Mutating an antibody Fv against an actinomycete P domain

The target is a proprotein convertase P-domain-containing protein from Actinomycetes, possibly just one domain of it.

Target sequence: PDPDPEPPAGDYVNTDNVNIPDYGGWVASDINVTGRSGNGPAALKVAVDIKHTFRGDLTVVLEAPDGTDFVLKNWSYYDSAANVVETYTVDASRVAANGTWQLWVRDSYPNDTGYIDSFGLTF

Starting Fv: VH: QVQLVQSGAEVKKPGSSVKVSCKASGYLLSVDLIHWVRQAPGQGLEWMGWIEMDSGRTQYNEKFKGRVTITADKSTSTAYMELSSLRSEDTAVYYCARERHNVLYWGQGTTVTVSS VL: DIQMTQSPSSLSASVGDRVTITCKASQNIYSFLAWYQQKPGKAPKSLISSASTLQSGVPSRFSGSGSGTDFTLTISSLQPEDFATYFCQQTYTSSTTFGQGTKVEIK

Predicted complex (target, then binder):
């Protein structure tokens, strides 16, 4: 039998700014996904725009609605470039698509500041 | 999801050292921190430090500078906390705890008694 | 270091009472605050993260509020299993700190 019809197409985006504590706790940007059936795709696109003075300090994790974590970026001692502006691909084929997806970010080393500018999902 | 199981109770003499283990069972992300927190009898919780299991990176409470060492063996998913030059005021329950989303999930605790 | 001050240090209450416990930070910690419950001889159990987010399996009679420097844990109708010591924790800095605890006893 044919696979179920695709749910309505669309990017899901959160553009609210979330400040990142310097060398501190985790912060999150949330997207509540509705209107889909079944699991996510094997190639879920995760668009990340984080403004930060030293991107190597950042640890970035996507959390699926069931609590499954995908480490998108770990801290890197030598990466002094500013900002994380990337689109990551994760295999979401084993997790349900509907529910709250969270982008968790922590500044893992002192000095330097930033904020989550936007976070998006493309199914 | 992750359970933390700590080594058994210890009775130590002043001036000696103690090393407490904390084994994680279940999935522990490479970015997860394991904290060590102690609680003296009838007292509150006192943070000692943390370790990032995969990298071995640590941060210590300055109060314990020079006396505490936190290490990890990622092949066995086990963290260790060693406290040296023990004194009677180090008598406490020592907890390891996994940090996830700014909240701690605690091991069962290890009682360390320092007496002559 | 960020100092966390709880009040009261202890309180006596009856089953059914509304109980409030406060936690004050020495500087702005925004909403980076967690609450824990600890029963004698047991490890702490998480109740609330991010000042107000109820943890899974925690009864809805527990709630948290506040931001900045002043935070409150409320038990809307105290139950026999709620007699315990409660701790707040600032999670704003990686060198986290705890309040001194509030013991809730049966009257």

The site combines strand residues, including V27, V61, E63, D69, V71, W104 and R106, with loop residues such as P21, Y23, G25, W26 and W75. Binder residues are marked heavy or light, and unmarked ones are the target's. Numbering runs sequentially along each chain, without an antibody scheme.

Every structure and outcome here is a model's prediction, and none has been measured. Each variant is compared with the template, the best design so far, which changes only when a variant beats it.

1. Heavy R57A with heavy N102Q makes predicted binding much weaker. In the template, heavy R57 in CDR-H2 lies against W75 and hydrogen-bonds to the S108 backbone, while heavy N102 in CDR-H3 rests on G25 and W26 and bonds to the W26 backbone. The variant cannot be placed reliably, so either truncating the arginine or lengthening the amide could be responsible.

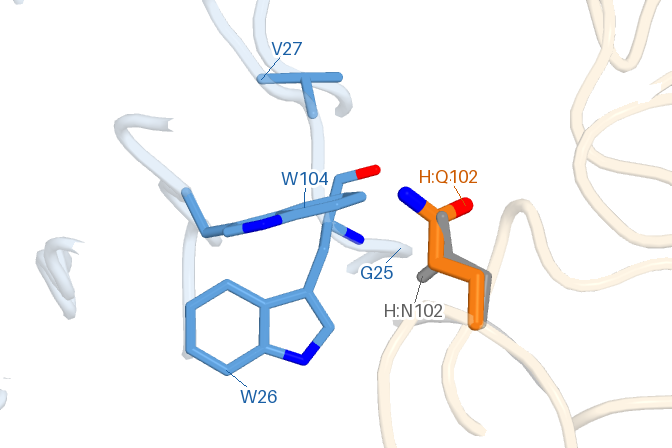
Heavy N102Q laid onto the template's pose near G25 and W26, with the old side chain gray, the new one orange and target residues blue. Dashes in these pictures mark polar contacts in a single prediction; the text follows the consensus of the predictions, so the two can differ.

2. Introduced into the template, heavy L29V and heavy R57I produce a predicted loss in binding. The shorter heavy V29 in CDR-H1 keeps D69 but no longer reaches V71. Heavy I57 still meets W75, but its hydrocarbon side chain cannot bond to S108. Several contacts with Y23 also disappear.

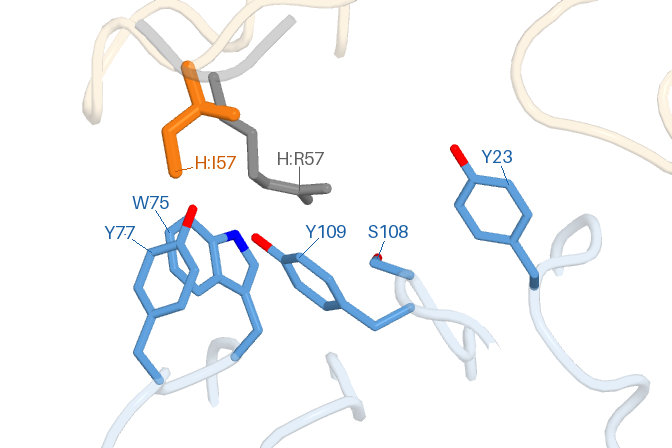
Heavy R57I near W75, S108 and Y109.

3. If heavy N102I and light S94D are applied, binding is expected to fall sharply. No dependable pose emerges. Isoleucine lacks the amide of heavy N102, and aspartate puts a charge where light S94, in CDR-L3, nestles against Y23 and bonds to its backbone. Either might be disruptive.

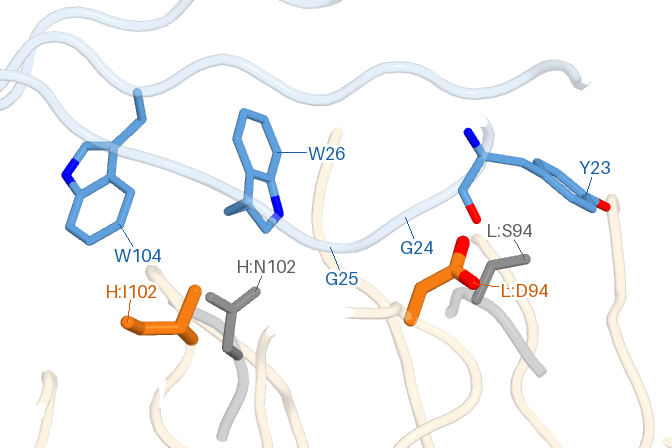
Light S94D and heavy N102I near Y23, G25 and W26.

4. With heavy L33D and heavy N102L, the modelled Fv grips the target far worse. Heavy L33 in CDR-H1 originally leans on R106, where an acid might seem suitable, but the pose is again unresolved. Replacing heavy N102 is the common thread with variants 1 and 3, which suggests that its short amide matters, though it never changes alone.

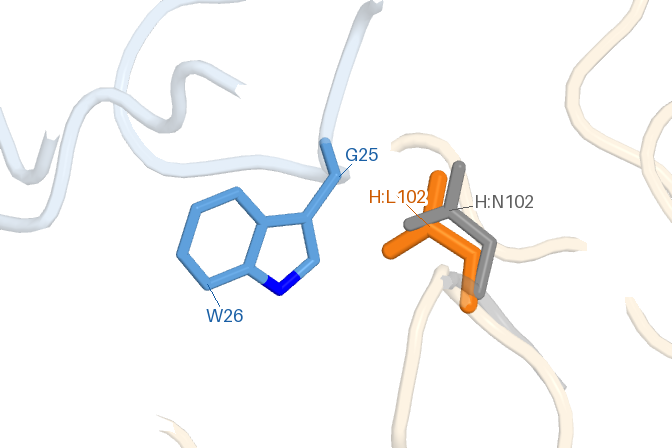
Heavy N102L laid onto the template's pose beside G25 and W26.

5. Heavy V31I and heavy H101L leave predicted affinity essentially unaltered. Heavy I31 in CDR-H1 touches W26, T59 and V71, as valine does. Heavy L101 in CDR-H3 gives up histidine's hydrogen bonds to E63 and W104 and sits against W26 and W104. Nonpolar contact may be compensating for the lost bonds.

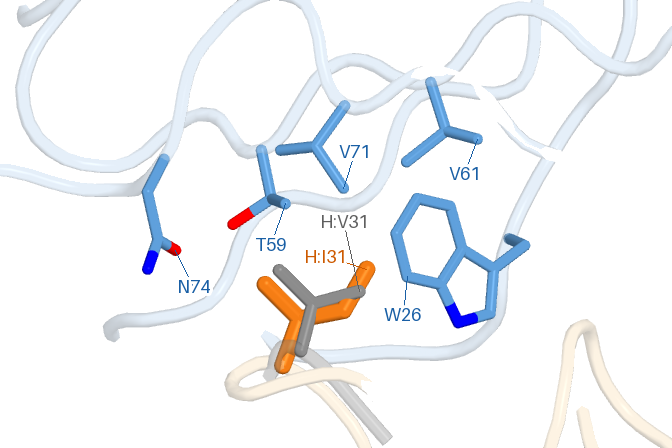
Heavy V31I among W26, T59 and V71.

6. Light F32L with light T91V makes predicted binding stronger. Light L32 in CDR-L1 keeps only V27 of phenylalanine's partners, losing P21 and G25. Light V91 in CDR-L3 retains the main-chain hydrogen bond to G25, which needs no hydroxyl. Heavy H101 switches its hydrogen bonding from E63 and W104 to D69. These contacts do not readily explain the gain. Both mutations enter the template.

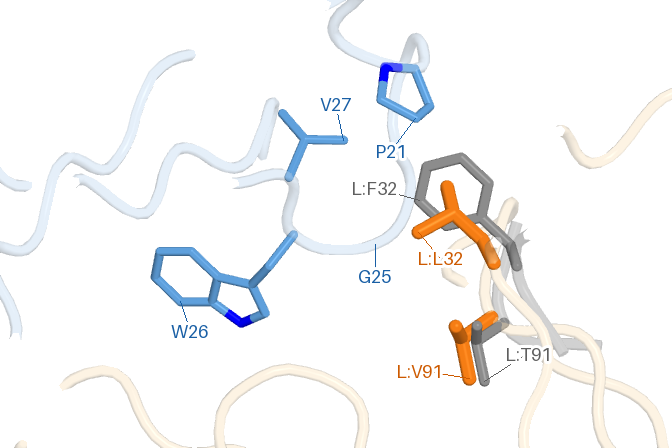
Light F32L and light T91V beside P21, G25 and V27.

7. In the new template, light L32I and light Y92V produce a loss in computed binding. Light I32 only grazes V27 and its neighbours, so branching nearer the backbone may fit less well. Light V92 in CDR-L3 preserves tyrosine's contact with P21 and main-chain bond to G25, although it offers less surface.

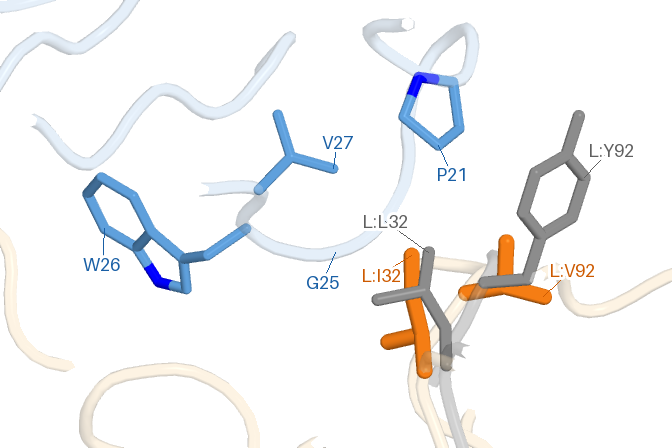
Light L32I and light Y92V near P21, G25 and V27.

8. If light Y30R and light Y92K are applied, predicted binding goes down. Light position 30 in CDR-L1 only brushes N19 with either residue. Light K92 keeps the G25 bond but loses P21, and light L32 slips off V27. A flexible, charged lysine is probably a poorer partner for proline than an aromatic ring.

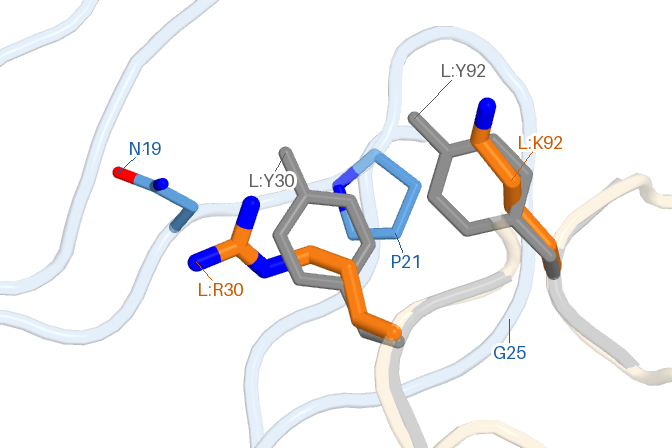
Light Y30R and light Y92K near N19, P21 and G25.

9. With heavy L33E and heavy R57D, the Fv is predicted to grip much worse. Heavy E33 forms a salt bridge with R106, and heavy D57 removes a positive charge from that arginine's vicinity, both apparently favorable. But aspartate loses the packing on W75 and Y109 and the S108 bond, making just a hydrogen bond to Y109. Charge matching seems unable to replace arginine's reach.

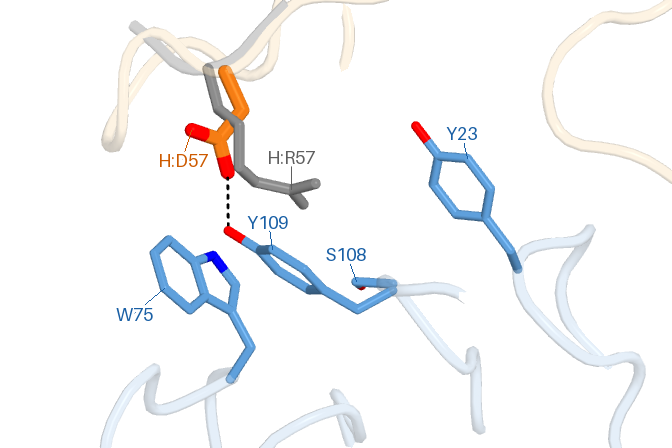
Heavy R57D near W75, S108 and Y109.

10. Heavy R100H and heavy H101Y increase predicted affinity. Heavy position 100 in CDR-H3 surrenders salt bridges to E63 and D69 and a bond to the G67 backbone, and now hardly meets the target. Heavy Y101 spreads across W26, E63, D69 and W104 while still bonding to D69. The larger ring plausibly drives the gain, and the salt bridges appear dispensable. Both mutations join the template.

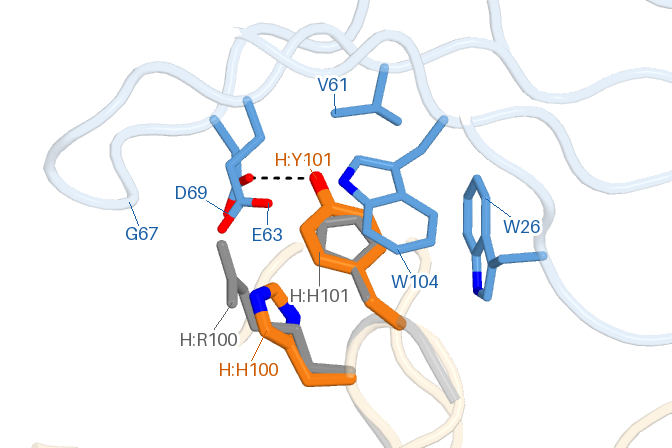
Heavy R100H and heavy H101Y among W26, E63, D69 and W104.

11. Heavy R57S with heavy E99Y makes computed binding weaker. Heavy Y99 in CDR-H3 gains packing on W26, which glutamate only skims. Heavy S57, however, holds no lasting contact, and R106 loses its bonds to heavy V31 and heavy E52. As before, a shorter residue at heavy 57 seems to leave the S108 loop unsupported.

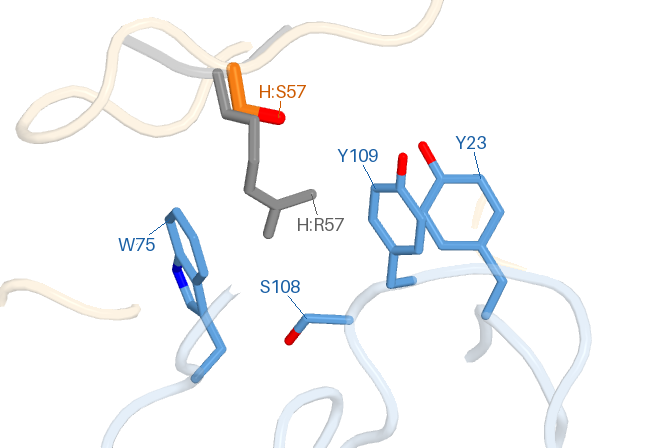
Heavy R57S near W75, S108 and Y109.

12. Introduced together, heavy Y101L and light S94K produce a predicted loss in binding. Leucine keeps W26 and W104 but abandons E63 and D69. Light K94 loses the main-chain bond to Y23 and brings positive charge close to R106. Both could contribute: leucine roughly matches histidine in variant 5, but here it replaces a broader ring.

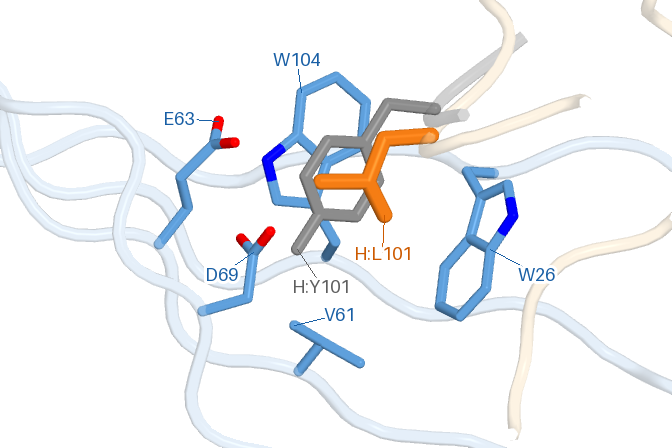
Heavy Y101L among W26, E63, D69 and W104.

13. If heavy W50L and heavy Q59F are applied, binding is expected to drop steeply. Both CDR-H2 positions originally contact Y23. Heavy F59 still does, whereas heavy L50 falls out of contact, so losing tryptophan's broad face is the likelier cause.

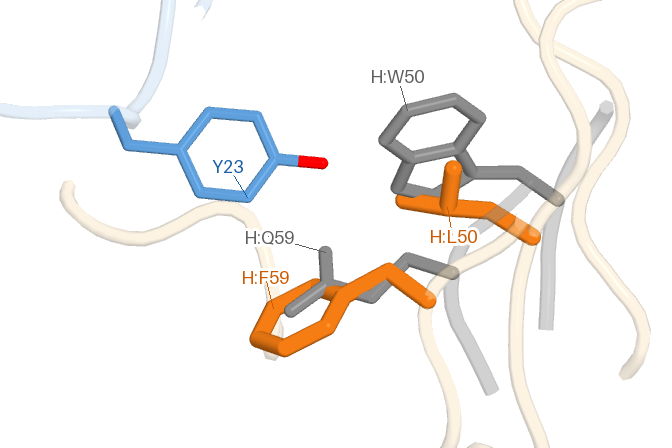
Heavy W50L and heavy Q59F beside Y23.

14. With heavy E99D and light Y92W, the modelled Fv grips about the same. Heavy D99 loses what is only a marginal approach to W26 and R106. Light W92 reproduces tyrosine's contacts with P21 and G25, so either ring appears to serve.

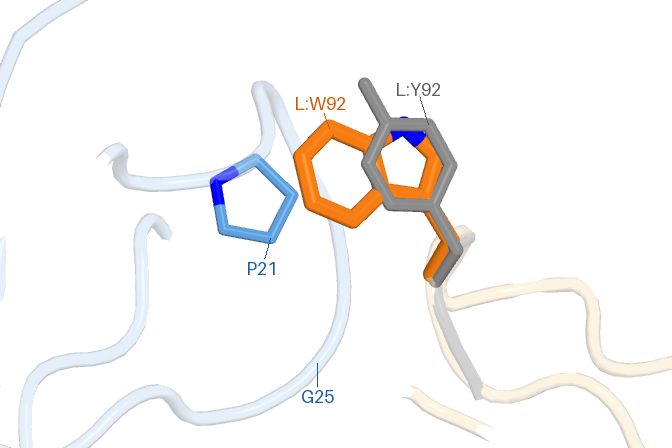
Light Y92W beside P21 and G25.

15. Heavy V31F and light T93V do not appreciably alter predicted affinity. Heavy F31 trades T59 for V61 and V71, keeping W26 and a main-chain bond to R106. Light position 93 in CDR-L3 stays at the fringe of the Y23 loop. Both sites seem accommodating.

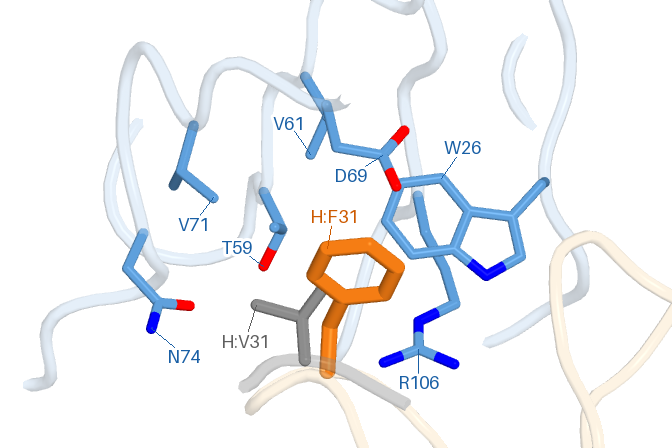
Heavy V31F among W26, T59, V61 and V71.

16. Heavy L33Q with heavy Y101F makes predicted binding stronger. Heavy F101 loses the hydrogen bond to D69 but adds V61 to its packing, suggesting that the ring matters more than the hydroxyl. Heavy Q33 withdraws from R106, perhaps making room for the new salt bridge from heavy E99. Heavy L29 and heavy V31 also regain V71. The two mutations cannot be separated, and both are kept.

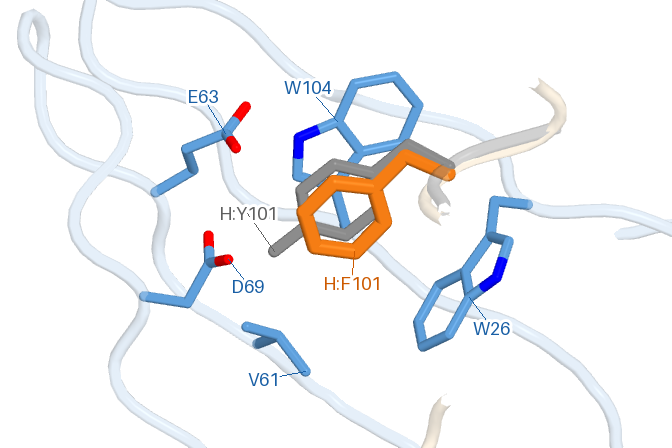
Heavy Y101F among W26, V61, E63, D69 and W104.

Variant 16 is the best overall, with a confidently modelled interface and far better predicted binding than the start. It carries heavy L33Q, R100H and H101F, plus light F32L and T91V.

Final Fv: VH: QVQLVQSGAEVKKPGSSVKVSCKASGYLLSVDQIHWVRQAPGQGLEWMGWIEMDSGRTQYNEKFKGRVTITADKSTSTAYMELSSLRSEDTAVYYCAREHFNVLYWGQGTTVTVSS VL: DIQMTQSPSSLSASVGDRVTITCKASQNIYSLLAWYQQKPGKAPKSLISSASTLQSGVPSRFSGSGSGTDFTLTISSLQPEDFATYFCQQVYTSSTTFGQGTKVEIK

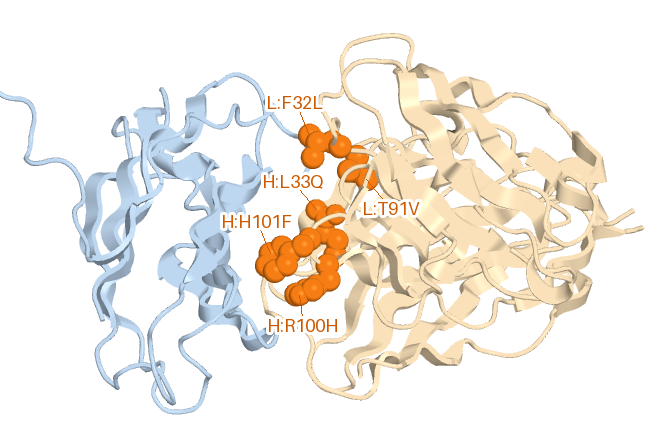
The final complex, with the target pale blue, the binder pale orange and side chains that differ from the start as orange spheres.

For this target, the predictions favor an aromatic ring at heavy 101, covering W26, V61 and W104, with nonpolar residues at heavy 29 and 31 against V71. They favor keeping heavy N102 on the W26 backbone, heavy W50 against Y23, and the long heavy R57 reaching W75 and S108. R106 pairs with heavy E52 and E99, beside a neutral glutamine at heavy 33.

On the light chain, they favor leucine at 32 against V27, valine at 91, a large aromatic at 92 against P21, and serine at 94, with main-chain bonds running to G25 and Y23.

The changes to avoid are replacing heavy N102, shortening heavy W50 or R57, and putting an acid at heavy 33 or a charge at light 92 or 94. All mutations are tested in pairs, so these individual preferences remain inferences.